# A minibinder against ribosomal protein L13

This site on 50S ribosomal protein L13 poses a mixed chemical problem. Arginines and lysines lie among exposed hydrophobic side chains, with an acidic loop at one edge, so a binder must cover nonpolar surface while accommodating the charges around it. All structures and binding outcomes described here are computed predictions, not measurements.

Target sequence: MANEVKEEKFVVIDGTDLIMGRLGSTIAKRLLMGESFKIVNCKDVVILGRKSFLVQRYKNKISNKVTKQGPYYSRSPSDIVKRAFRNMLPYKNERGAAAFRRLKCYNSTPSTLISADKETLEKATLNNDEVFYFTRIGELSKALGYVKE

Starting binder, 92 residues: SIEEELKKFLSSLNPIEASDINTFVMEAIAIEGDDDDDSEDIFNVSQKLEEYLEQGDKEKWEDAVASFMIKYFSEEEIIEMLKEFKEVRSLQ

Backbone model:
């Protein structure tokens, strides 16, 4: 018998205080180049805009679309971030779909990644110079009805 | 017109403000999960917006962002965005 070790190389990113759009645009390029990422603490990622605006937009866009199979939107922080990053990739073609499969997102930090070295993305880091209110993805997720376990 | 107001607003922005508007617009559209309503590739548009801003081609950036916002945001959403920006700007 053999112990199977997954040999995939991943860059681990702590999402805490990273602006989602800047994080996404940065890693989308690296995903398309073949890098793999695990984004931890997606609940602590930030998005520009006040919560009321973001909640209203999210709900309005979903309610205005007609689907035959009723979309099941997960409202967890990791799924919100992952879906947003999907929309920043050309995911409908094979190259973009493969890039998207190299991305994994986590609400918090899974036990296997607590000790992992985590990359910092200075370009995406929230600072006091922003000219918008900001909302944490965890707050957005909760406002959309997500029940944390 | 909302397009004229939007272009006046965009032309008044300094580089930090333009970068934040760019990020806000891209995030709002990416989070909506817009699957199949449009032939336009959100990825390609987002790359173009970043490219114009990085190159300092402010006029092309203004035209592209305004067109993109009018396509993807309702008039009410554009008005709310402008209101939020003015509120935050007044606090600085």
């Amino acid at each position: 018998m053999a112990n199977e070790v997954k040999e995939e190389k991943f860059v681990v990113i702590d999402g805490t205080d990273l602006i989602m759009g800047r994080l996404g645009s940065t890693i989308a390029k690296r995903l398309l180049m073949g890098e793999s990422f695990k984004i931890v603490n997606c609940k602590d990622v930030v998005i520009l805009g006040r919560k009321s605006f973001l909640v209203q937009r999210y709900k309005n866009k979903i309610s205005n679309k007609v689907t035959k199979q009723g979309p099941y939107y997960s409202r967890s922080p990791s799924d919100i971030v992952k879906r947003a990053f999907r929309n920043m990739l050309p995911y409908k073609n094979e190259r973009g779909a493969a890039a998207f499969r190299r991305l994994k997102c986590y609400n918090s930090t899974p036990s296997t990644l607590i000790s992992a070295d985590k990359e910092t993305l200075e370009k995406a880091t929230l600072n006091n110079d922003e000219v918008f209110y900001f909302t944490r993805i965890g707050e957005l997720s909760k406002a959309l009805g997500y029940v944390k376990e | 017109s909302i397009e004229e107001e939007l272009k006046k607003f965009l032309s008044s922005l300094n580089p930090i403000e333009a970068s934040d508007i760019n990020t806000f617009v891209m995030e709002a559209i990416a989070i909506e999960g817009d699957d199949d309503d449009d032939s336009e590739d959100i990825f390609n548009v987002s790359q173009k917006l970043e490219e114009y801003l990085e190159q300092g081609d402010k006029e092309k950036w203004e035209d592209a962002v305004a067109s993109f916002m009018i396509k993807y945001f309702s008039e009410e959403e554009i008005i709310e965005m402008l209101k939020e920006f003015k509120e935050v700007r007044s606090l600085q």

Each step makes replacements in the current lead, the best binder so far, and is judged against it.

## Helix 2 and its neighbours

Step 1 makes three replacements: I to L at position 31, E to N at position 50 and F to M at position 73. Predicted binding improves. On helix 2, residue 31 trades target Y58 and I80 for I47 and L140, suggesting that leucine's more distant branch point suits this hydrophobic patch. Binder N50 gives up a salt bridge to target K29, and binder M73 only grazes target F53 and R57. The gain cannot be assigned to one replacement, and all three are carried forward.

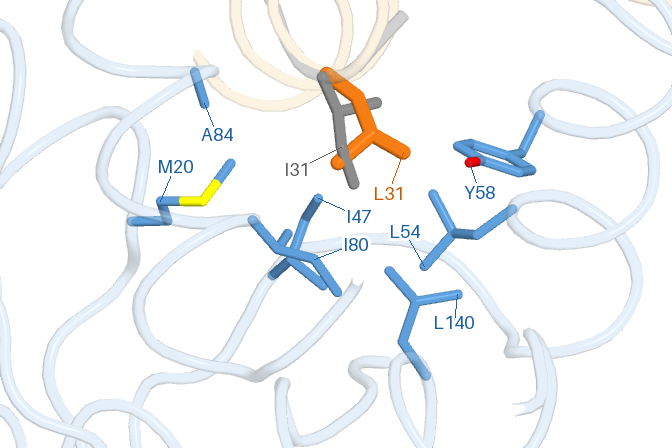
I to L at position 31, with the old side chain gray, the new one orange and target residues, including I47, Y58, I80 and L140, blue. The close-ups each come from a single predicted structure, whose polar contacts are dashed; the text goes by what most predictions agree on, which may be fewer bonds.

In step 2, the variant with E to V at position 32 and F to Y at position 43 is modelled as an improved binder. Where glutamate lay against target K61, valine also reaches R57 and Y58, plausibly covering their nonpolar portions. On helix 3, tyrosine keeps phenylalanine's contacts with target L32, M88, L89 and P90. Neither effect is isolated, and this variant becomes the current lead.

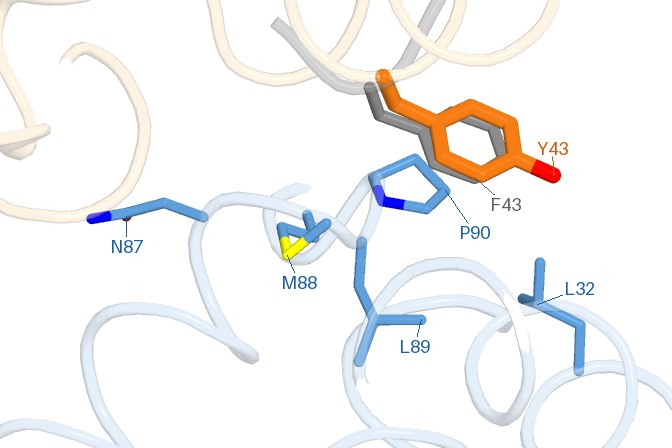
F to Y at position 43, beside target L32, M88, L89 and P90.

Step 3, T to D at position 23 with R to V at position 89, greatly weakens predicted affinity. Aspartate replaces threonine's hydrogen bond to target R22 with a salt bridge, but binder S19 and D20 lose their bonds to that arginine. The new charge may disrupt an existing network by competing for its centre. Position 89 makes no lasting contact in either form. The lead is unchanged.

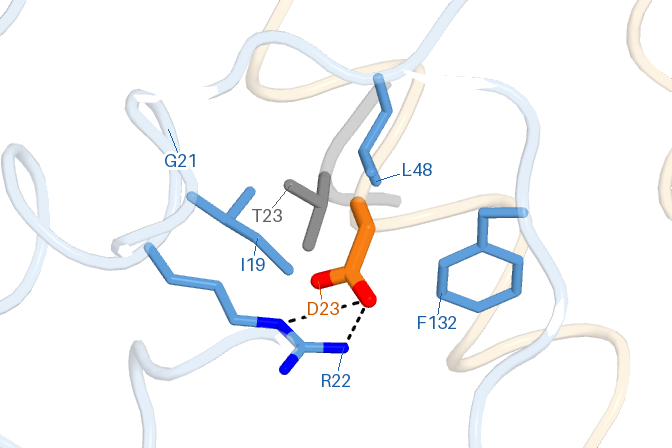
T to D at position 23, near target R22 and L48.

With I to K at position 16 and M to I at position 81, step 4 leaves predicted binding essentially unaffected. Lysine exchanges packing against target V131 for a salt bridge to E130, while isoleucine on helix 5 settles against target F53. An exposed salt bridge often gains little over hydration, which may explain the result. Neither replacement is kept.

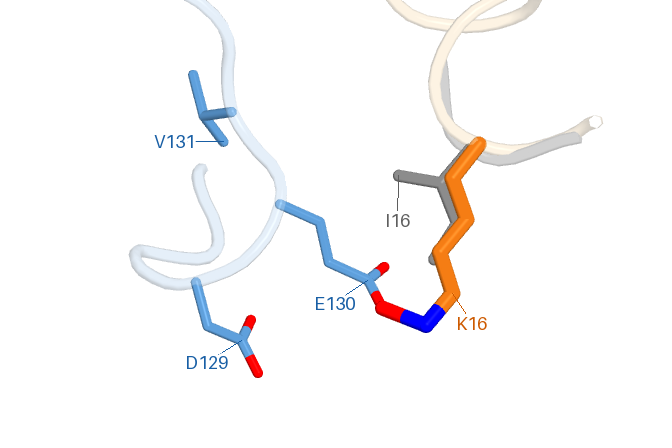
I to K at position 16, beside target D129, E130 and V131.

Step 5 combines E to Q at position 17, E to L at position 27 and E to Q at position 77. The variant is predicted to be a severely compromised binder. It cannot be placed reliably on the target, so only the old contacts offer clues. Binder E27 hydrogen-bonds to the backbone of target M20, G21 and L48, which a leucine side chain cannot do. Binder E77 forms a salt bridge with target R57, whereas binder E17 only brushes the target. The variant is dropped.

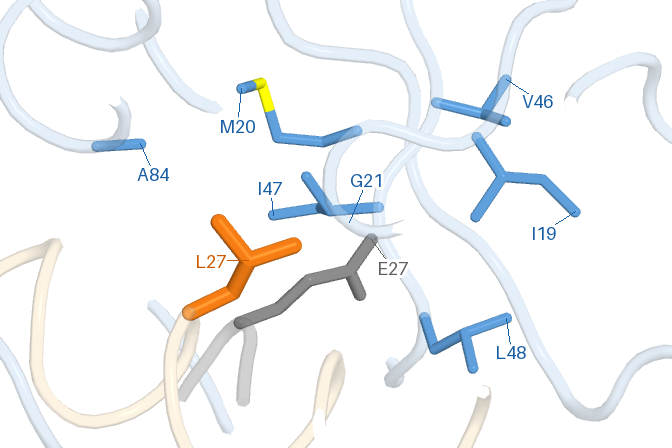
E to L at position 27, among target M20, G21, I47 and L48.

## The end of helix 2 and the adjoining loop

Step 6, V to E at position 32 with E to I at position 87, sharply lowers expected affinity. The restored glutamate pairs with target R57 but lacks valine's contact with Y58, and binder A28 and L31 lose contacts nearby. On helix 5, isoleucine rests against target R50. The new salt bridge seems a poor trade for nonpolar packing, and the lead stands.

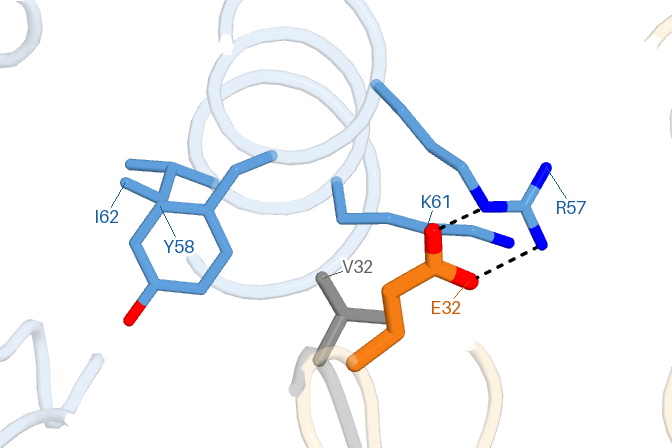
V to E at position 32, facing target R57, Y58 and K61.

For step 7, with I to K at position 16, G to N at position 33 and S to N at position 39, computed binding is about the same. The lysine now pairs with target D129. Binder N33 preserves glycine's backbone hydrogen bonds to target R83 and N87, and binder N39 adds bonds to the backbone of target L89 and Y91. Losses elsewhere, including the bonds from binder S19 to target R22, may offset these gains. Nothing is carried forward.

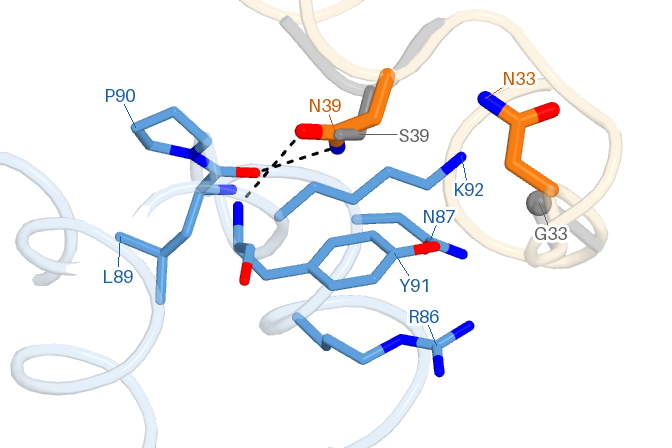
S to N at position 39 and G to N at position 33, near target N87, L89, Y91 and K92.

The step 8 variant, with A to I at position 28 and L to I at position 31, is modelled as a much poorer binder and is discarded. Residue 28 now presses against target R57 but loses its backbone hydrogen bond to it. Residue 31 leaves target I47 and L140 for R57 and K61, keeping Y58. Two side chains branched close to the backbone may prevent helix 2 from seating as before.

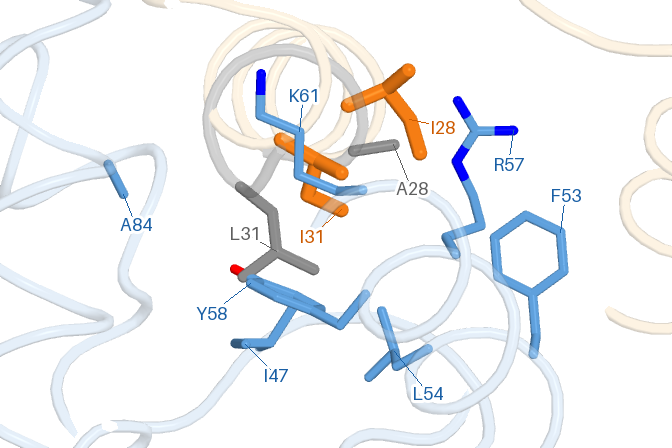
L to I at position 31 and A to I at position 28, with target I47, R57, Y58 and K61.

Step 9, V to E at position 32 with V to I at position 88, weakens predicted affinity. This time glutamate merely skims target K61 and N87, and binder D34 loses its salt bridge to target K65. Residue 88 still contacts target F132 and Y133, so position 32 is the likelier cause. Both valines stay.

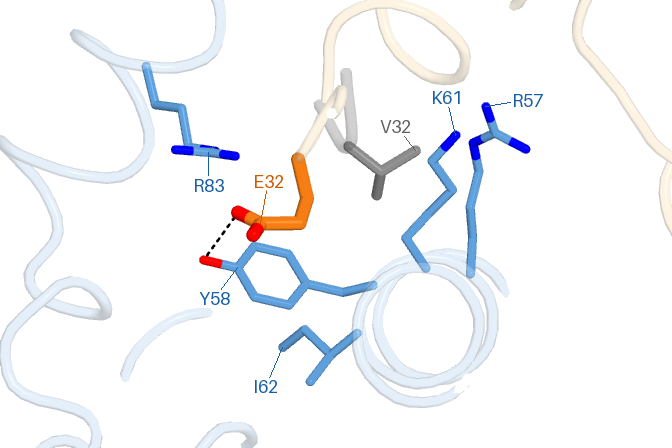
V to E at position 32, with target R57, Y58, K61 and R83.

With V to Q at position 32 and F to L at position 85 in step 10, predicted binding suffers greatly. Glutamine hydrogen-bonds to target R57 but, like glutamate, misses Y58, suggesting a difficulty beyond charge alone. On helix 5, leucine loses phenylalanine's contact with target F132. Either loss could matter, and neither replacement is kept.

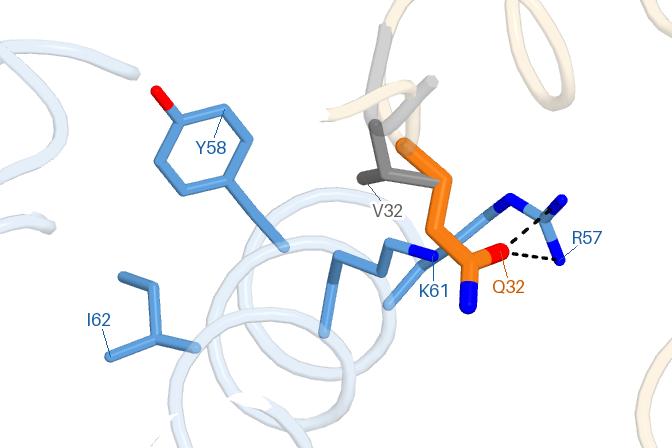
V to Q at position 32, facing target R57, Y58 and K61.

## Helix 5 and the middle of helix 2

Step 11 introduces E to R at position 17, I to S at position 42 and F to Y at position 85. This variant is expected to bind far less well. Arginine hardly reaches target E130, serine bonds to the backbone of target N87, and tyrosine retains the contact with target F132. These local changes do not explain the drop, although binder D20 also loses its hold on target L48, E130 and the V131 backbone. The lead remains.

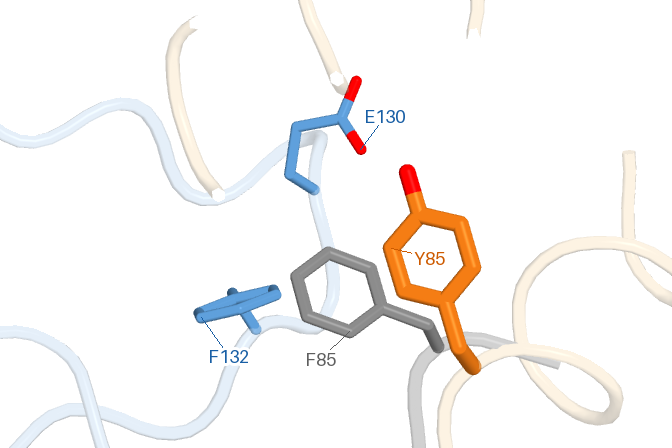
F to Y at position 85, near target E130 and F132, with the old binder laid onto the new pose.

Step 12, E to S at position 80 with F to K at position 85, greatly reduces computed affinity. The short serine largely gives up contact with target F53. Lysine still lies against target F132, but a flexible, charged chain is probably a poor substitute for an aromatic ring there. Both replacements are set aside.

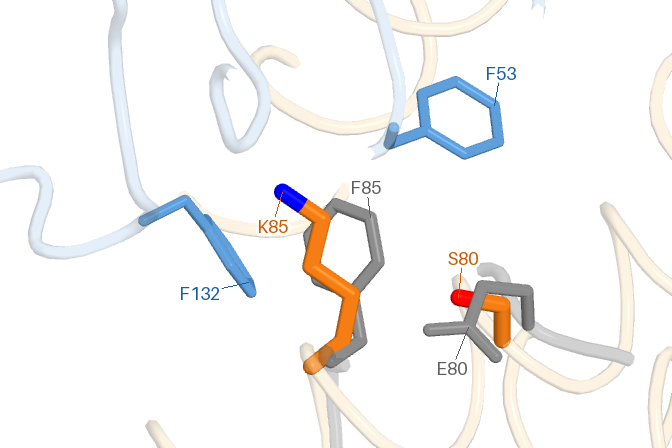
F to K at position 85 and E to S at position 80, with target F132 and F53.

In step 13, with E to L at position 27, Y to F at position 72 and F to L at position 85, predicted binding falls steeply. No dependable bound arrangement emerges. Binder Y72 bonds to target R57 through its own backbone, which phenylalanine could also do. The likelier costs are the ring at position 85 and the glutamate at position 27, whose removal again accompanies an uncertain pose. The lead is unchanged.

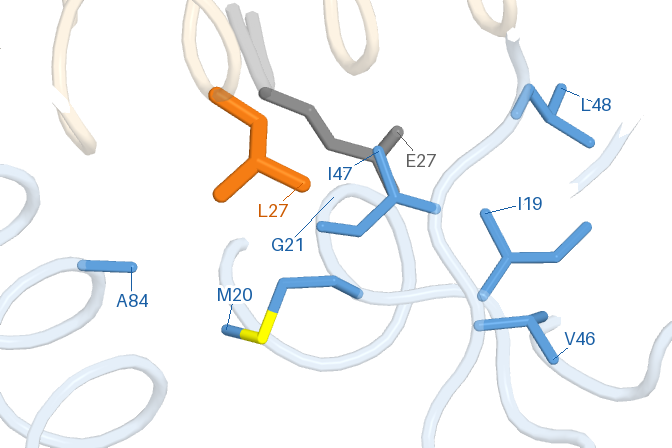
E to L at position 27, with target M20, G21, I47 and L48.

The step 14 variant carries D to F at position 37, E to R at position 77 and F to L at position 85, and is modelled as a weaker binder. Loop residue 37 keeps its backbone bond to target K92. Arginine, however, puts a positive charge beside target R57 where a salt bridge had been, and leucine makes no stable target contact. Repulsion and lost packing may both contribute. The variant is not retained.

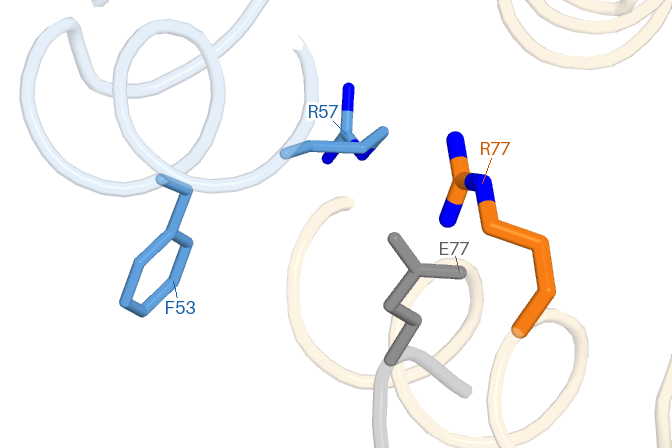
E to R at position 77, beside target F53 and R57.

Step 15, F to G at position 24, A to L at position 28 and Y to M at position 72, weakens predicted affinity by a large margin. Glycine removes a ring that spans target L48, G49, F53 and F132, and it also tends to destabilize helices. Binder residues 28 and 72 both lose their backbone hydrogen bonds to target R57. These costs cannot be separated, and the lead stands.

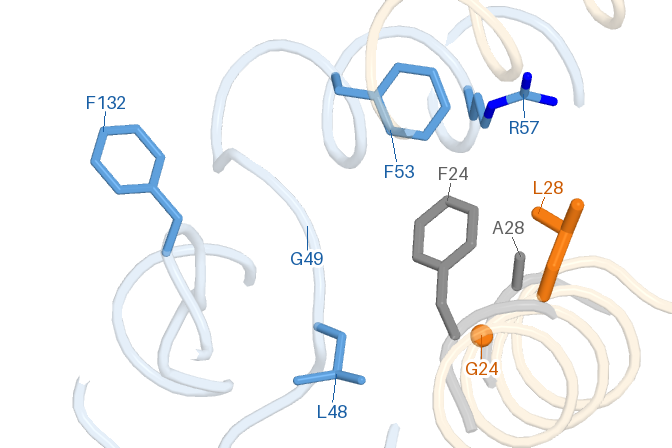
F to G at position 24 and A to L at position 28, with target L48, F53, R57 and F132.

With E to I at position 17, I to L at position 42 and F to Y at position 85 in step 16, modelled binding suffers. The binder shifts, and tyrosine leaves target F132 to pack against L48 and bond to its backbone. Leucine meets target N87, while isoleucine finds no lasting partner. The new hydrogen bond may come at the expense of the overall fit, since binder S19 and D20 lose contacts. None of the three is kept.

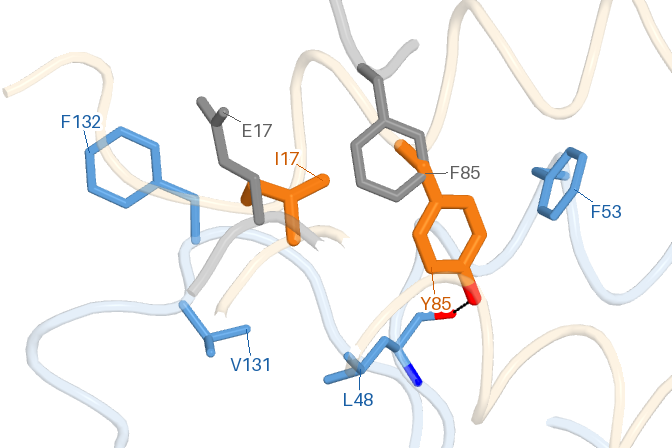
F to Y at position 85 and E to I at position 17, with target L48, V131 and F132.

## The whole interface

The best design is the lead from step 2, predicted to bind far better than the start, with a confidently modelled interface. Its new residues are L31, V32, Y43, N50 and M73.

Final sequence: SIEEELKKFLSSLNPIEASDINTFVMEAIALVGDDDDDSEDIYNVSQKLNEYLEQGDKEKWEDAVASFMIKYMSEEEIIEMLKEFKEVRSLQ

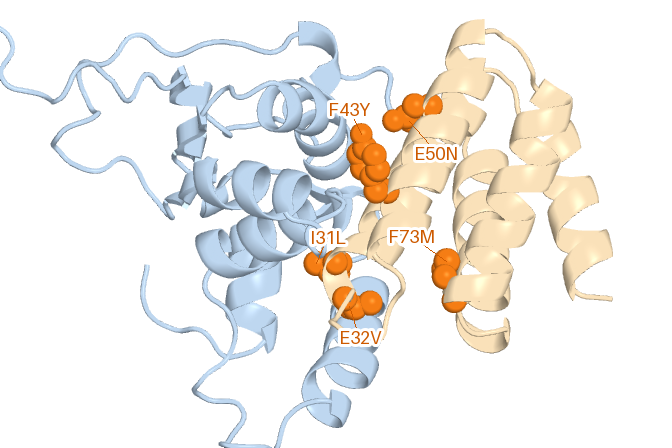
The final complex, with the target pale blue, the binder pale orange and side chains that differ from the start as orange spheres.

Because replacements always come in groups, preferences at single positions are inferences. The predictions favor an interface built around binder helix 2. There, S19, D20 and T23 share target R22, binder E27 bonds to target backbone, and binder F24 covers a hydrophobic patch. They also favor a small residue at position 28, leucine at 31 and valine at 32. On either side, the favored design has aromatic rings at position 43, against target M88 to P90, and position 85, against target F132. Acidic side chains at positions 34 to 36 and 77 meet target K65, R86 and R57.

The predictions disfavor polar residues at position 32, bulk at 28, an extra acid at 23, loss of the glutamate at 27 or 77, and loss of the phenylalanine at 24 or 85, even to tyrosine at the latter. On this surface, an added salt bridge or hydrogen bond is not expected to help when it displaces existing packing or an established polar network.